Variants of a minibinder against a glyoxalase-like domain-containing protein

The target was a glyoxalase-like domain-containing protein from Streptomyces: MTATTAPAARTSLRRFWGEAMDWTLHEVTDDQAVLRSAKGVGPYLEFLRTPGVKTVPDRVHIDLLPYPGDGQEAEVARLRALGATDLDLGQGDVPWRCLADPEGHEFCVLAPR

The starting binder was: WVFLFIRPDDGSEPLDRARLTPDEARERVRDTPGVSFERLGPDSFMLEITKLDTGRVMRIVVN

A model of the two together, with the target as the first chain:
């Protein structure tokens, strides 16, 4: 009898963004996660793991807008519960909150509309 | 670290992986439900993606 050991859990980055945006994990591999709206409409979001050296400038910045009726603090608290951390980048007194995802990628939570 | 790509529903290549101009990105998402496009500068643009069943909005800025 042979026991099957599940692969070590990959970082929760792929799961984090799916939960943060309320999007469905469409496809997951060791180096890639693809997300899409649960309605099956609209674009896919693809997260691709690259080698550990940051040799390409960050070209993409994500801003999350709080759900209508929710405050910014509630949205930040939800994201922190999912694994985000606060960042202080010297932004000063601005209306948004800067956070890091579980692997340190910067994103912001905007003020409510 | 992780790159974020936007892959259009029609199966074309991800927008930021292809290093598209703003005009090219606009064409790629023109007919995509829940996505709006805004040019921010000569080489930068923003996509606003709305989750259609909840109204949750995400903005993605590409420079």
């Amino acid at each position: 009898m042979t026991a099957t050991t599940a692969p070590a859990a990959r970082t929760s980055l792929r799961r984090f963004w799916g939960e943060a945006m309320d999007w469905t994990l469409h496809e997951v591999t060791d180096d890639q996660a693809v997300l899409r709206s649960a309605k099956g409409v609209g674009p896919y979001l693809e997260f691709l793991r690259t080698p550990g050296v940051k040799t390409v400038p960050d070209r993409v910045h994500i801003d999350l807008l709080p759900y209508p009726g929710d405050g910014q603090e509630a949205e930040v608290a939800r994201l922190r519960a999912l694994g985000a951390t606060d960042l202080d980048l010297g932004q000063g007194d601005v209306p948004w909150r800067c956070l890091a995802d579980p692997e340190g990628h910067e994103f912001c939570v905007l003020a409510p509309r | 670290w992780v790159f974020l790509f936007i892959r259009p529903d029609d199966g074309s290549e991800p927008l930021d992986r292809a290093r598209l101009t703003p005009d090219e990105a606009r064409e790629r998402v023109r007919d995509t439900p829940g996505v709006s496009f805004e040019r921010l500068g000569p080489d930068s643009f923003m996509l606003e993606i709305t989750k259609l069943d909840t109204g949750r909005v995400m903005r993605i800025v590409v420079n």

All structures and effects on binding described here were computed, and none was measured.

Step 1 changed the binder's aspartate 16 to methionine, at a loop position with no lasting contact with the target. Engineered into the starting binder, the mutation was predicted to preserve binding. Met16 found no partner either, which may explain the indifference, although binder Lys51 gained a salt bridge to target Asp22. The starting binder remained the working design.

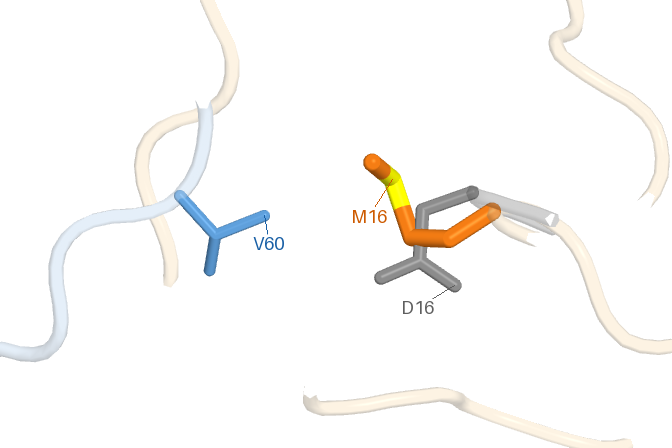
Aspartate 16 to methionine near target Val60, with the old side chain gray, the new one orange and target residues blue. In every panel, a dashed line is a polar contact in that particular model; the text counts only contacts that most of the models share.

Step 2 changed tryptophan 1 to tyrosine in the binder's first strand, where Trp1 paired its backbone with target Thr50 and lay against Lys54, Val56 and Asp58. The mutation probably made no difference to computed binding. Tyr1 kept only the backbone bond and the contact with target Lys54, suggesting that the larger ring's extra reach was worth little. Tryptophan stayed.

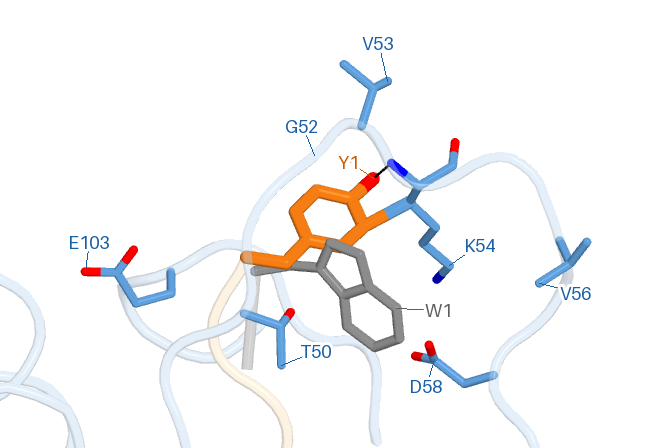
Tryptophan 1 to tyrosine, with target Thr50, Lys54, Val56 and Asp58.

Step 3 combined two loop mutations, aspartate 9 to glutamate and arginine 19 to phenylalanine. Asp9 had formed a salt bridge with target Arg36 and touched Gly42, while Arg19 lay against the like-charged target Arg59. With both mutations, the binder was expected to bind much as before. Glu9 kept the bridge and hydrogen-bonded to the backbone of target Gly42, and Phe19 only grazed target Val60. Removing the like charge brought no evident benefit in this pair, which was set aside.

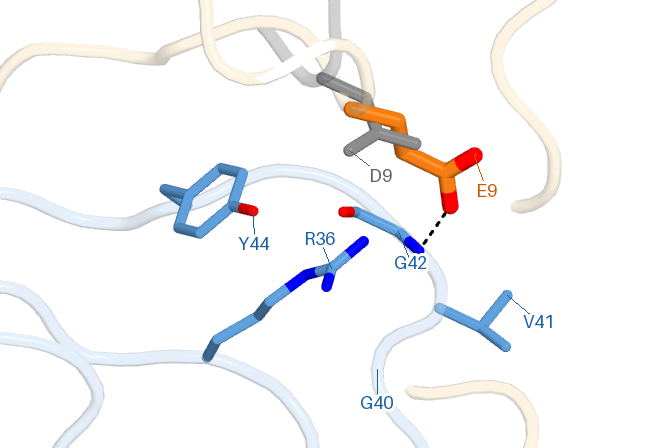
Aspartate 9 to glutamate, with target Arg36, Gly42 and Tyr44.

Step 4 changed valine 57 to methionine in the fourth strand, which met target Leu65 here through both backbone and side chain. Following the mutation, the modelled binder bound about as tightly as the working design. Met57 made the same contacts, so its added length apparently offered nothing, and valine was retained.

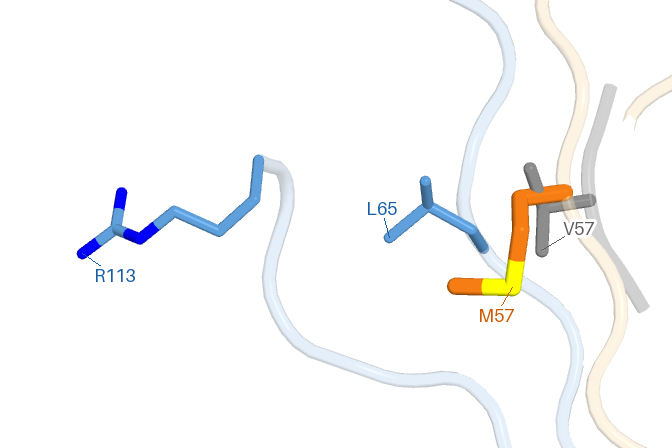
Valine 57 to methionine, with target Leu65 and Arg113.

Step 5 changed isoleucine 6 to arginine, replacing a first-strand side chain that rested on target Pro43. Introduced into the working design, the mutation left predicted binding about level. Arg6 formed a salt bridge with target Glu46 and a backbone bond with target Tyr44, previously the partner of binder Arg7. The strand seemed to have shifted, perhaps trading nonpolar packing for a charge pair. The mutation was not kept.

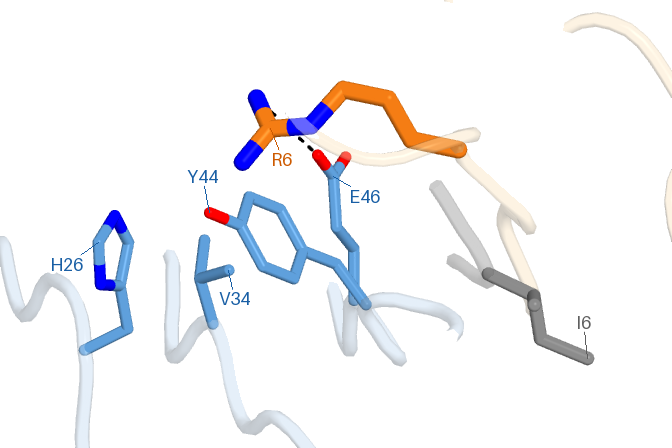
Isoleucine 6 to arginine, with the old binder laid onto the new pose beside target Tyr44 and Glu46.

Step 6 changed leucine 52 to serine in a loop, where the leucine just brushed target Val41. This probably had no effect on modelled binding. Ser52 made no persistent contact, and the lost touch was presumably too marginal to matter. The working design kept leucine.

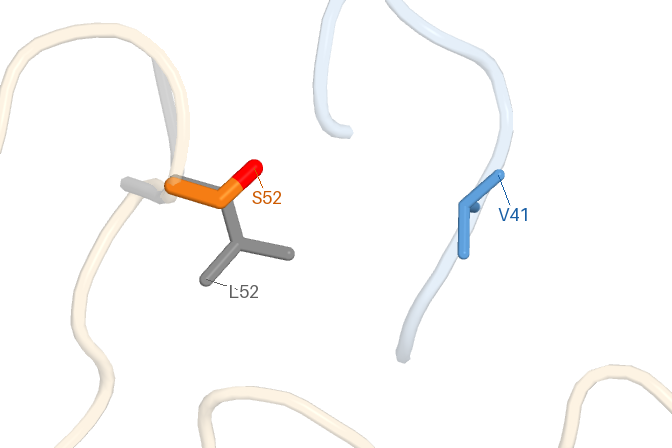
Leucine 52 to serine, with target Val41.

Step 7 changed aspartate 16 to alanine and arginine 56 to valine. Asp16 had no regular partner, whereas Arg56, in the fourth strand, lay against target Met21 and Tyr67 and formed a salt bridge with Glu75, close to Arg78. With these mutations, the binder was predicted to bind less avidly. It could not be placed reliably on the target, so no new contacts could be read. Losing the arginine's reach and charge was the likelier cause, though neither mutation was tested alone. Both were dropped.

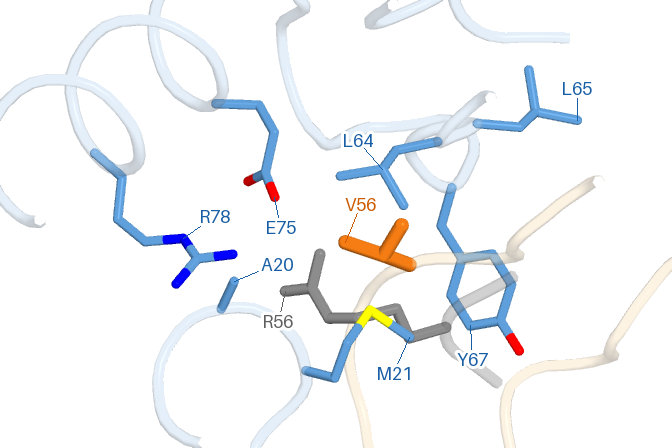
Arginine 56 to valine, with target Met21, Tyr67, Glu75 and Arg78.

Step 8 changed asparagine 63 to glutamate at the binder's C-terminus, which hydrogen-bonded to target Arg59 through its backbone. Following this mutation, the binder was expected to hold the target as tightly as before. Glu63 kept the backbone pairing but formed no salt bridge, so the position probably served mainly through its main chain. Asparagine remained.

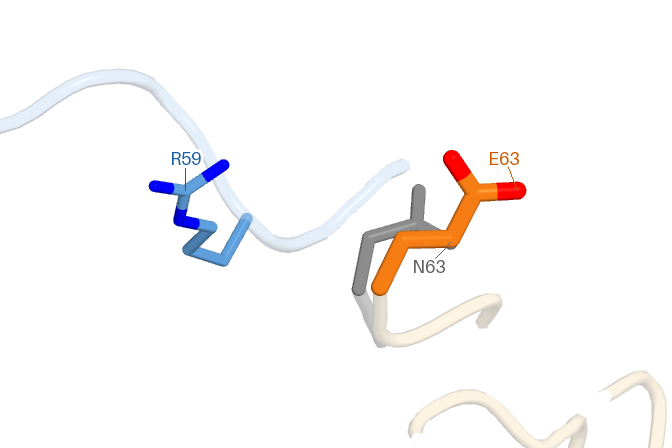
Asparagine 63 to glutamate, with target Arg59.

Step 9 changed phenylalanine 3 to arginine in the first strand, where Phe3 paired with the backbone of target Leu48 and leaned on Thr50. Built into the working design, the mutation tightened predicted binding. Arg3 made the same contacts, so these did not explain the gain, though a flexible polar chain may suit this site better than an aromatic ring. Elsewhere, binder Trp1, Lys51 and Met58 reached target Val53, Ser37 and Trp23, respectively. This variant became the working design.

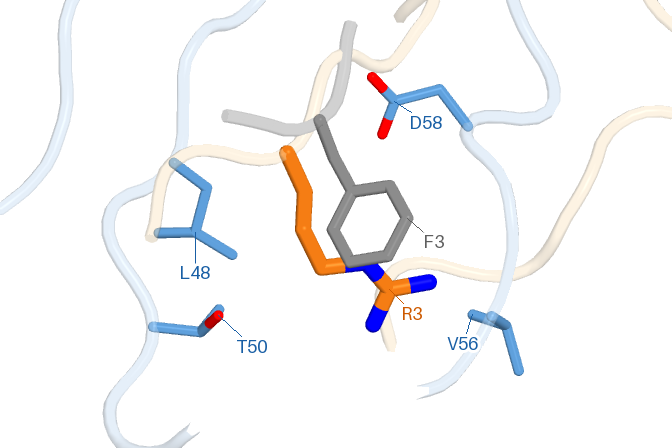
Phenylalanine 3 to arginine, with target Leu48, Thr50, Val56 and Asp58.

Step 10 changed lysine 51 to aspartate in the third strand. The lysine had touched target Asp22 and hydrogen-bonded to the backbones of that residue and Ser37. The charge reversal probably made no difference to predicted binding. Asp51 hardly reached target Asp22, but binder Asp53 gained a salt bridge to target Lys39 and binder Arg56 a hydrogen bond to target Ala20, possibly in compensation. The working design was unchanged.

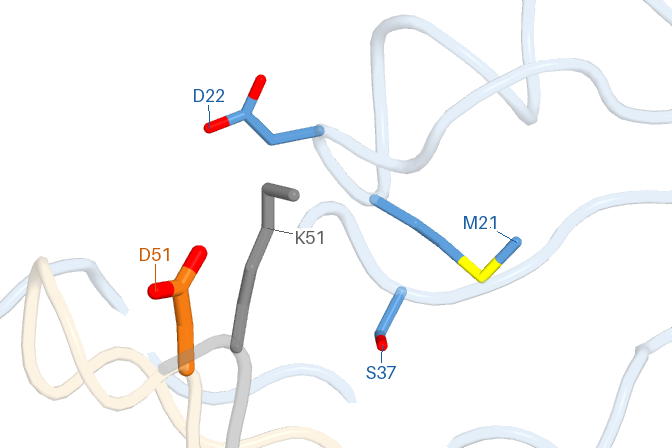
Lysine 51 to aspartate, with target Met21, Asp22 and Ser37.

Step 11 changed arginine 17 to leucine. This loop arginine had formed a salt bridge with target Glu46 in the starting binder but by now scarcely touched it. With leucine, the binder was computed to bind more avidly. Leu17 settled against target Val60, binder Pro14 met target Glu46, and the backbone of binder Ala18 bonded to target Arg59, whose charge was no longer close to binder Arg19. A nonpolar residue may have let the whole loop sit more favorably. The mutation was carried forward.

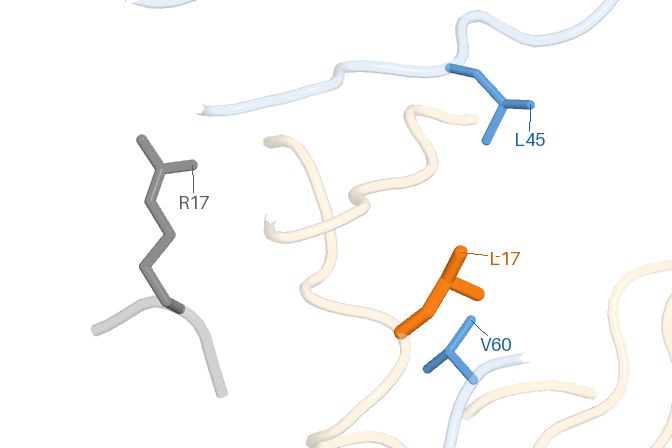
Arginine 17 to leucine, with the old binder laid onto the new pose beside target Leu45 and Val60.

Step 12 changed tryptophan 1 to glycine and lysine 51 to aspartate. Trp1 had rested on target Thr50 and Lys54, and Lys51 had bonded to the backbones of target Asp22 and Ser37. Following the two mutations, the binder was predicted to bind more tightly. Gly1 kept the backbone pairing with target Thr50 and added hydrogen bonding to it, while Asp51 bonded to target Trp23 and Ser37. Binder Ile49 reached target Leu45, although binder Leu17 left target Val60. Asp51 alone had been neutral in an earlier background, so the gain could have come from the glycine, the combination or the aspartate's new surroundings. Both entered the working design.

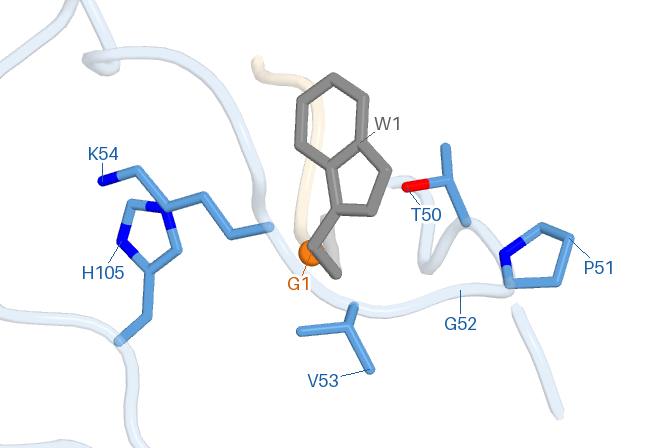
Tryptophan 1 to glycine, with target Thr50, Val53, Lys54 and His105.

Step 13 changed arginine 3 to lysine, at the position that paired with target Leu48 and touched Thr50. Placed in the working design, the mutation preserved computed binding. Lys3 reproduced those contacts, consistent with either long, positively charged side chain serving here. Arginine was retained.

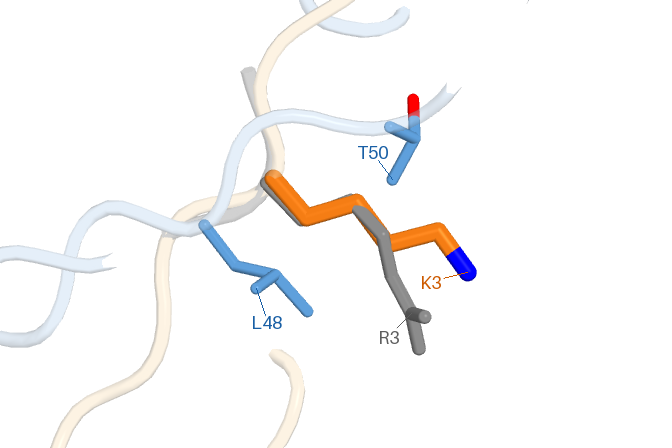
Arginine 3 to lysine, with target Leu48 and Thr50.

Step 14 changed arginine 56 to tyrosine. Arg56 had bonded to the backbone of target Ala20, lain against Tyr67 and paired with Glu75. The mutation probably impaired binding severely, judging by the prediction. No trustworthy arrangement of the complex emerged, as with valine here in step 7. Neither replacement could offer a positive charge to target Glu75, which suggested that the arginine's polar contacts helped anchor the binder despite the nearby target Arg78. Tyrosine was rejected.

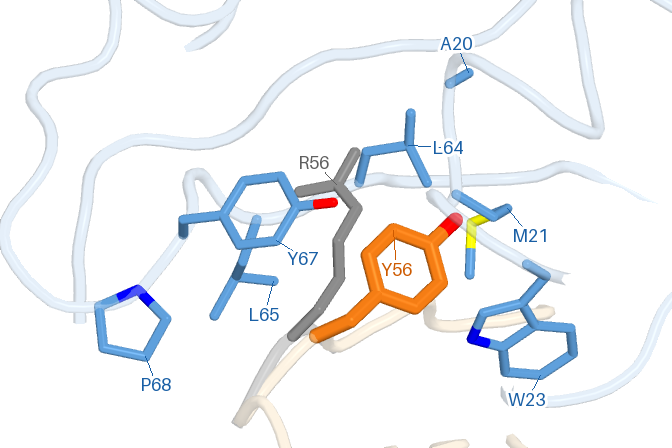
Arginine 56 to tyrosine, with the variant laid onto the earlier pose beside target Ala20, Met21 and Tyr67.

Step 15 changed arginine 19 to tryptophan and valine 62 to tyrosine. Arg19 had only skimmed target Arg59, while Val62, in the fourth strand, sat against target Arg59 and Val60. With this pair, the binder was expected to bind far less avidly. Trp19 had no stable partner and Tyr62 touched the same residues as valine, so the contacts did not account for so large a loss. Either bulky ring might have been hard to accommodate, and neither was kept.

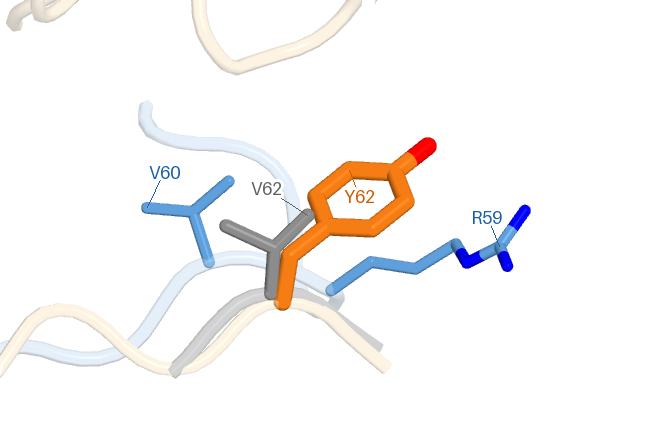
Valine 62 to tyrosine, with target Arg59 and Val60.

Step 16 changed aspartate 9 to serine, at the loop position that formed a salt bridge with target Arg36. Following the mutation, the modelled binder bound about as tightly as the working design. Ser9 made only glancing contact with target Tyr44, but binder Asp10 took over the bridge and hydrogen-bonded to that tyrosine, probably covering the loss. Aspartate stayed.

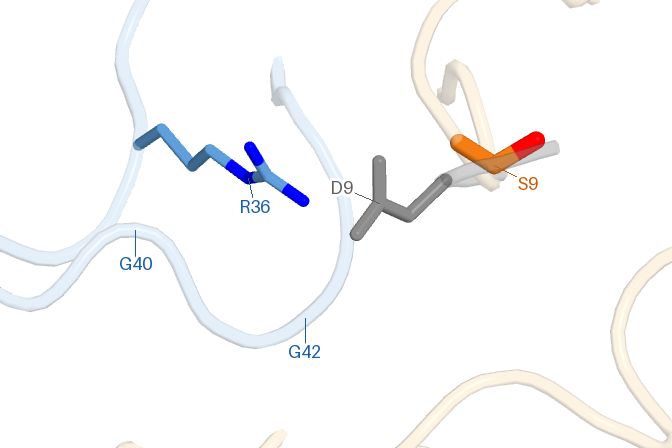
Aspartate 9 to serine, with target Arg36, Gly40 and Gly42.

Step 17 changed methionine 58 to arginine in the fourth strand, where the methionine nestled among target Trp17, Met21, Leu45, Ile62 and Leu64. Engineered into the working design, the mutation loosened predicted binding. Arg58 formed a salt bridge with target Glu75, near Arg78, and bonded to the backbones of target Ala20, Met21 and Leu65, but it no longer touched target Trp17, Leu45 or Ile62. The new polar bonds apparently could not repay the lost hydrophobic packing, and the mutation was discarded.

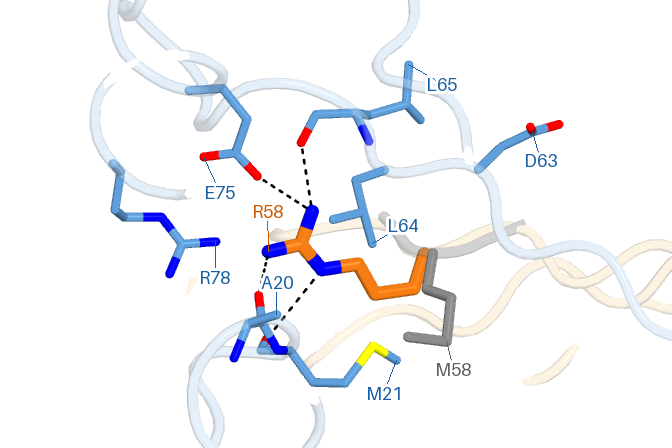
Methionine 58 to arginine, with target Ala20, Met21, Leu64, Glu75 and Arg78.

Step 18 changed aspartate 9 to asparagine, removing the charge that faced target Arg36 while keeping a similar shape. This probably made no difference to computed binding. Like serine, Asn9 only brushed target Tyr44 while binder Asp10 engaged target Arg36 and Tyr44, again suggesting that a neighboring acid could stand in. The mutation was not adopted.

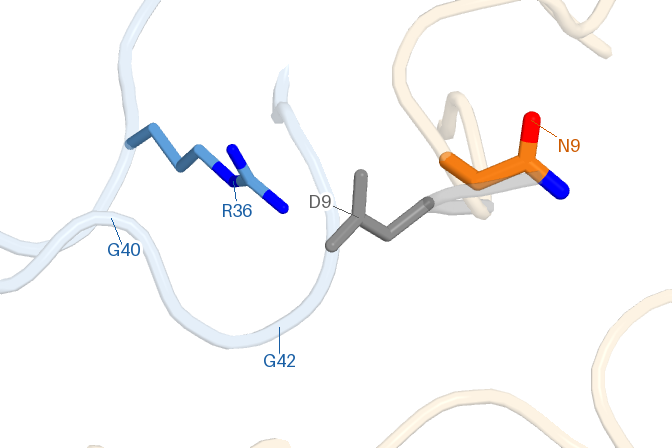
Aspartate 9 to asparagine, with target Arg36, Gly40 and Gly42.

Step 19 changed isoleucine 6 to lysine, where the isoleucine now lay against target Pro43 and Leu45. With lysine, the binder was predicted to bind less avidly. Lys6 merely grazed target Gly42, and the first strand slipped along its partner, so that binder Gly1 paired with target Leu48 instead of Thr50 and binder Arg3 with target Glu46 instead of Leu48. Both charged residues tried here seemed to displace the strand, but arginine, in an earlier background, had found a salt bridge that may have offset the cost. Isoleucine was retained.

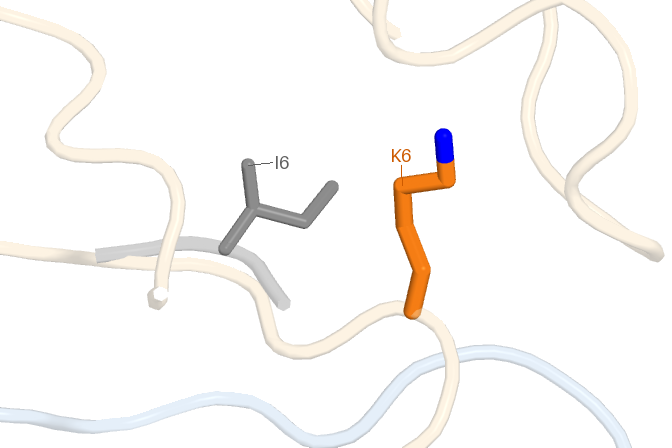
Isoleucine 6 to lysine, with the old binder laid onto the new pose.

The best design overall was the working design from step 12, which had a confidently modelled interface and was predicted to bind far better than the starting binder. It carried tryptophan 1 to glycine, phenylalanine 3 to arginine, arginine 17 to leucine and lysine 51 to aspartate.

Its sequence was: GVRLFIRPDDGSEPLDLARLTPDEARERVRDTPGVSFERLGPDSFMLEITDLDTGRVMRIVVN

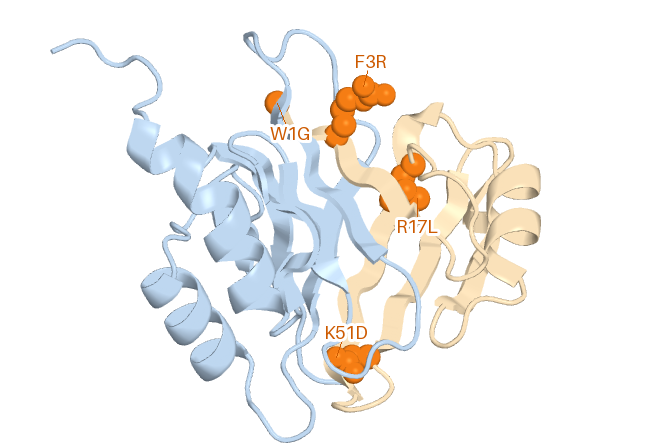
The whole final complex, with the target pale blue, the binder pale orange and the side chains that differ from the start as orange spheres.

The predictions favored a binder that paired its first and fourth strands with the target's backbone. Binder positions 1, 3, 5 and 7 ran along target Thr50, Leu48, Glu46 and Tyr44, and positions 57, 59, 61 and 63 along target Leu65, Asp63, His61 and Arg59. Nonpolar side chains at binder positions 2, 4, 6, 49 and 58 covered the target's hydrophobic surface, with the clearest support for methionine at 58 and isoleucine at 6. Arginine at binder position 56, reaching target Glu75 and the Ala20 backbone, appeared to be the most important charged residue.

Around that core, the predictions preferred a binder with arginine or lysine at 3, leucine over arginine at 17, and glycine at 1 together with aspartate at 51. An acid at 9 or 10 could serve target Arg36, and binder positions 16, 52, 57 and 63 tolerated the single mutations tried. The changes to avoid in the binder were replacing Arg56, putting a charge at 58, placing lysine at 6, and introducing large aromatic rings at 19 and 62 together.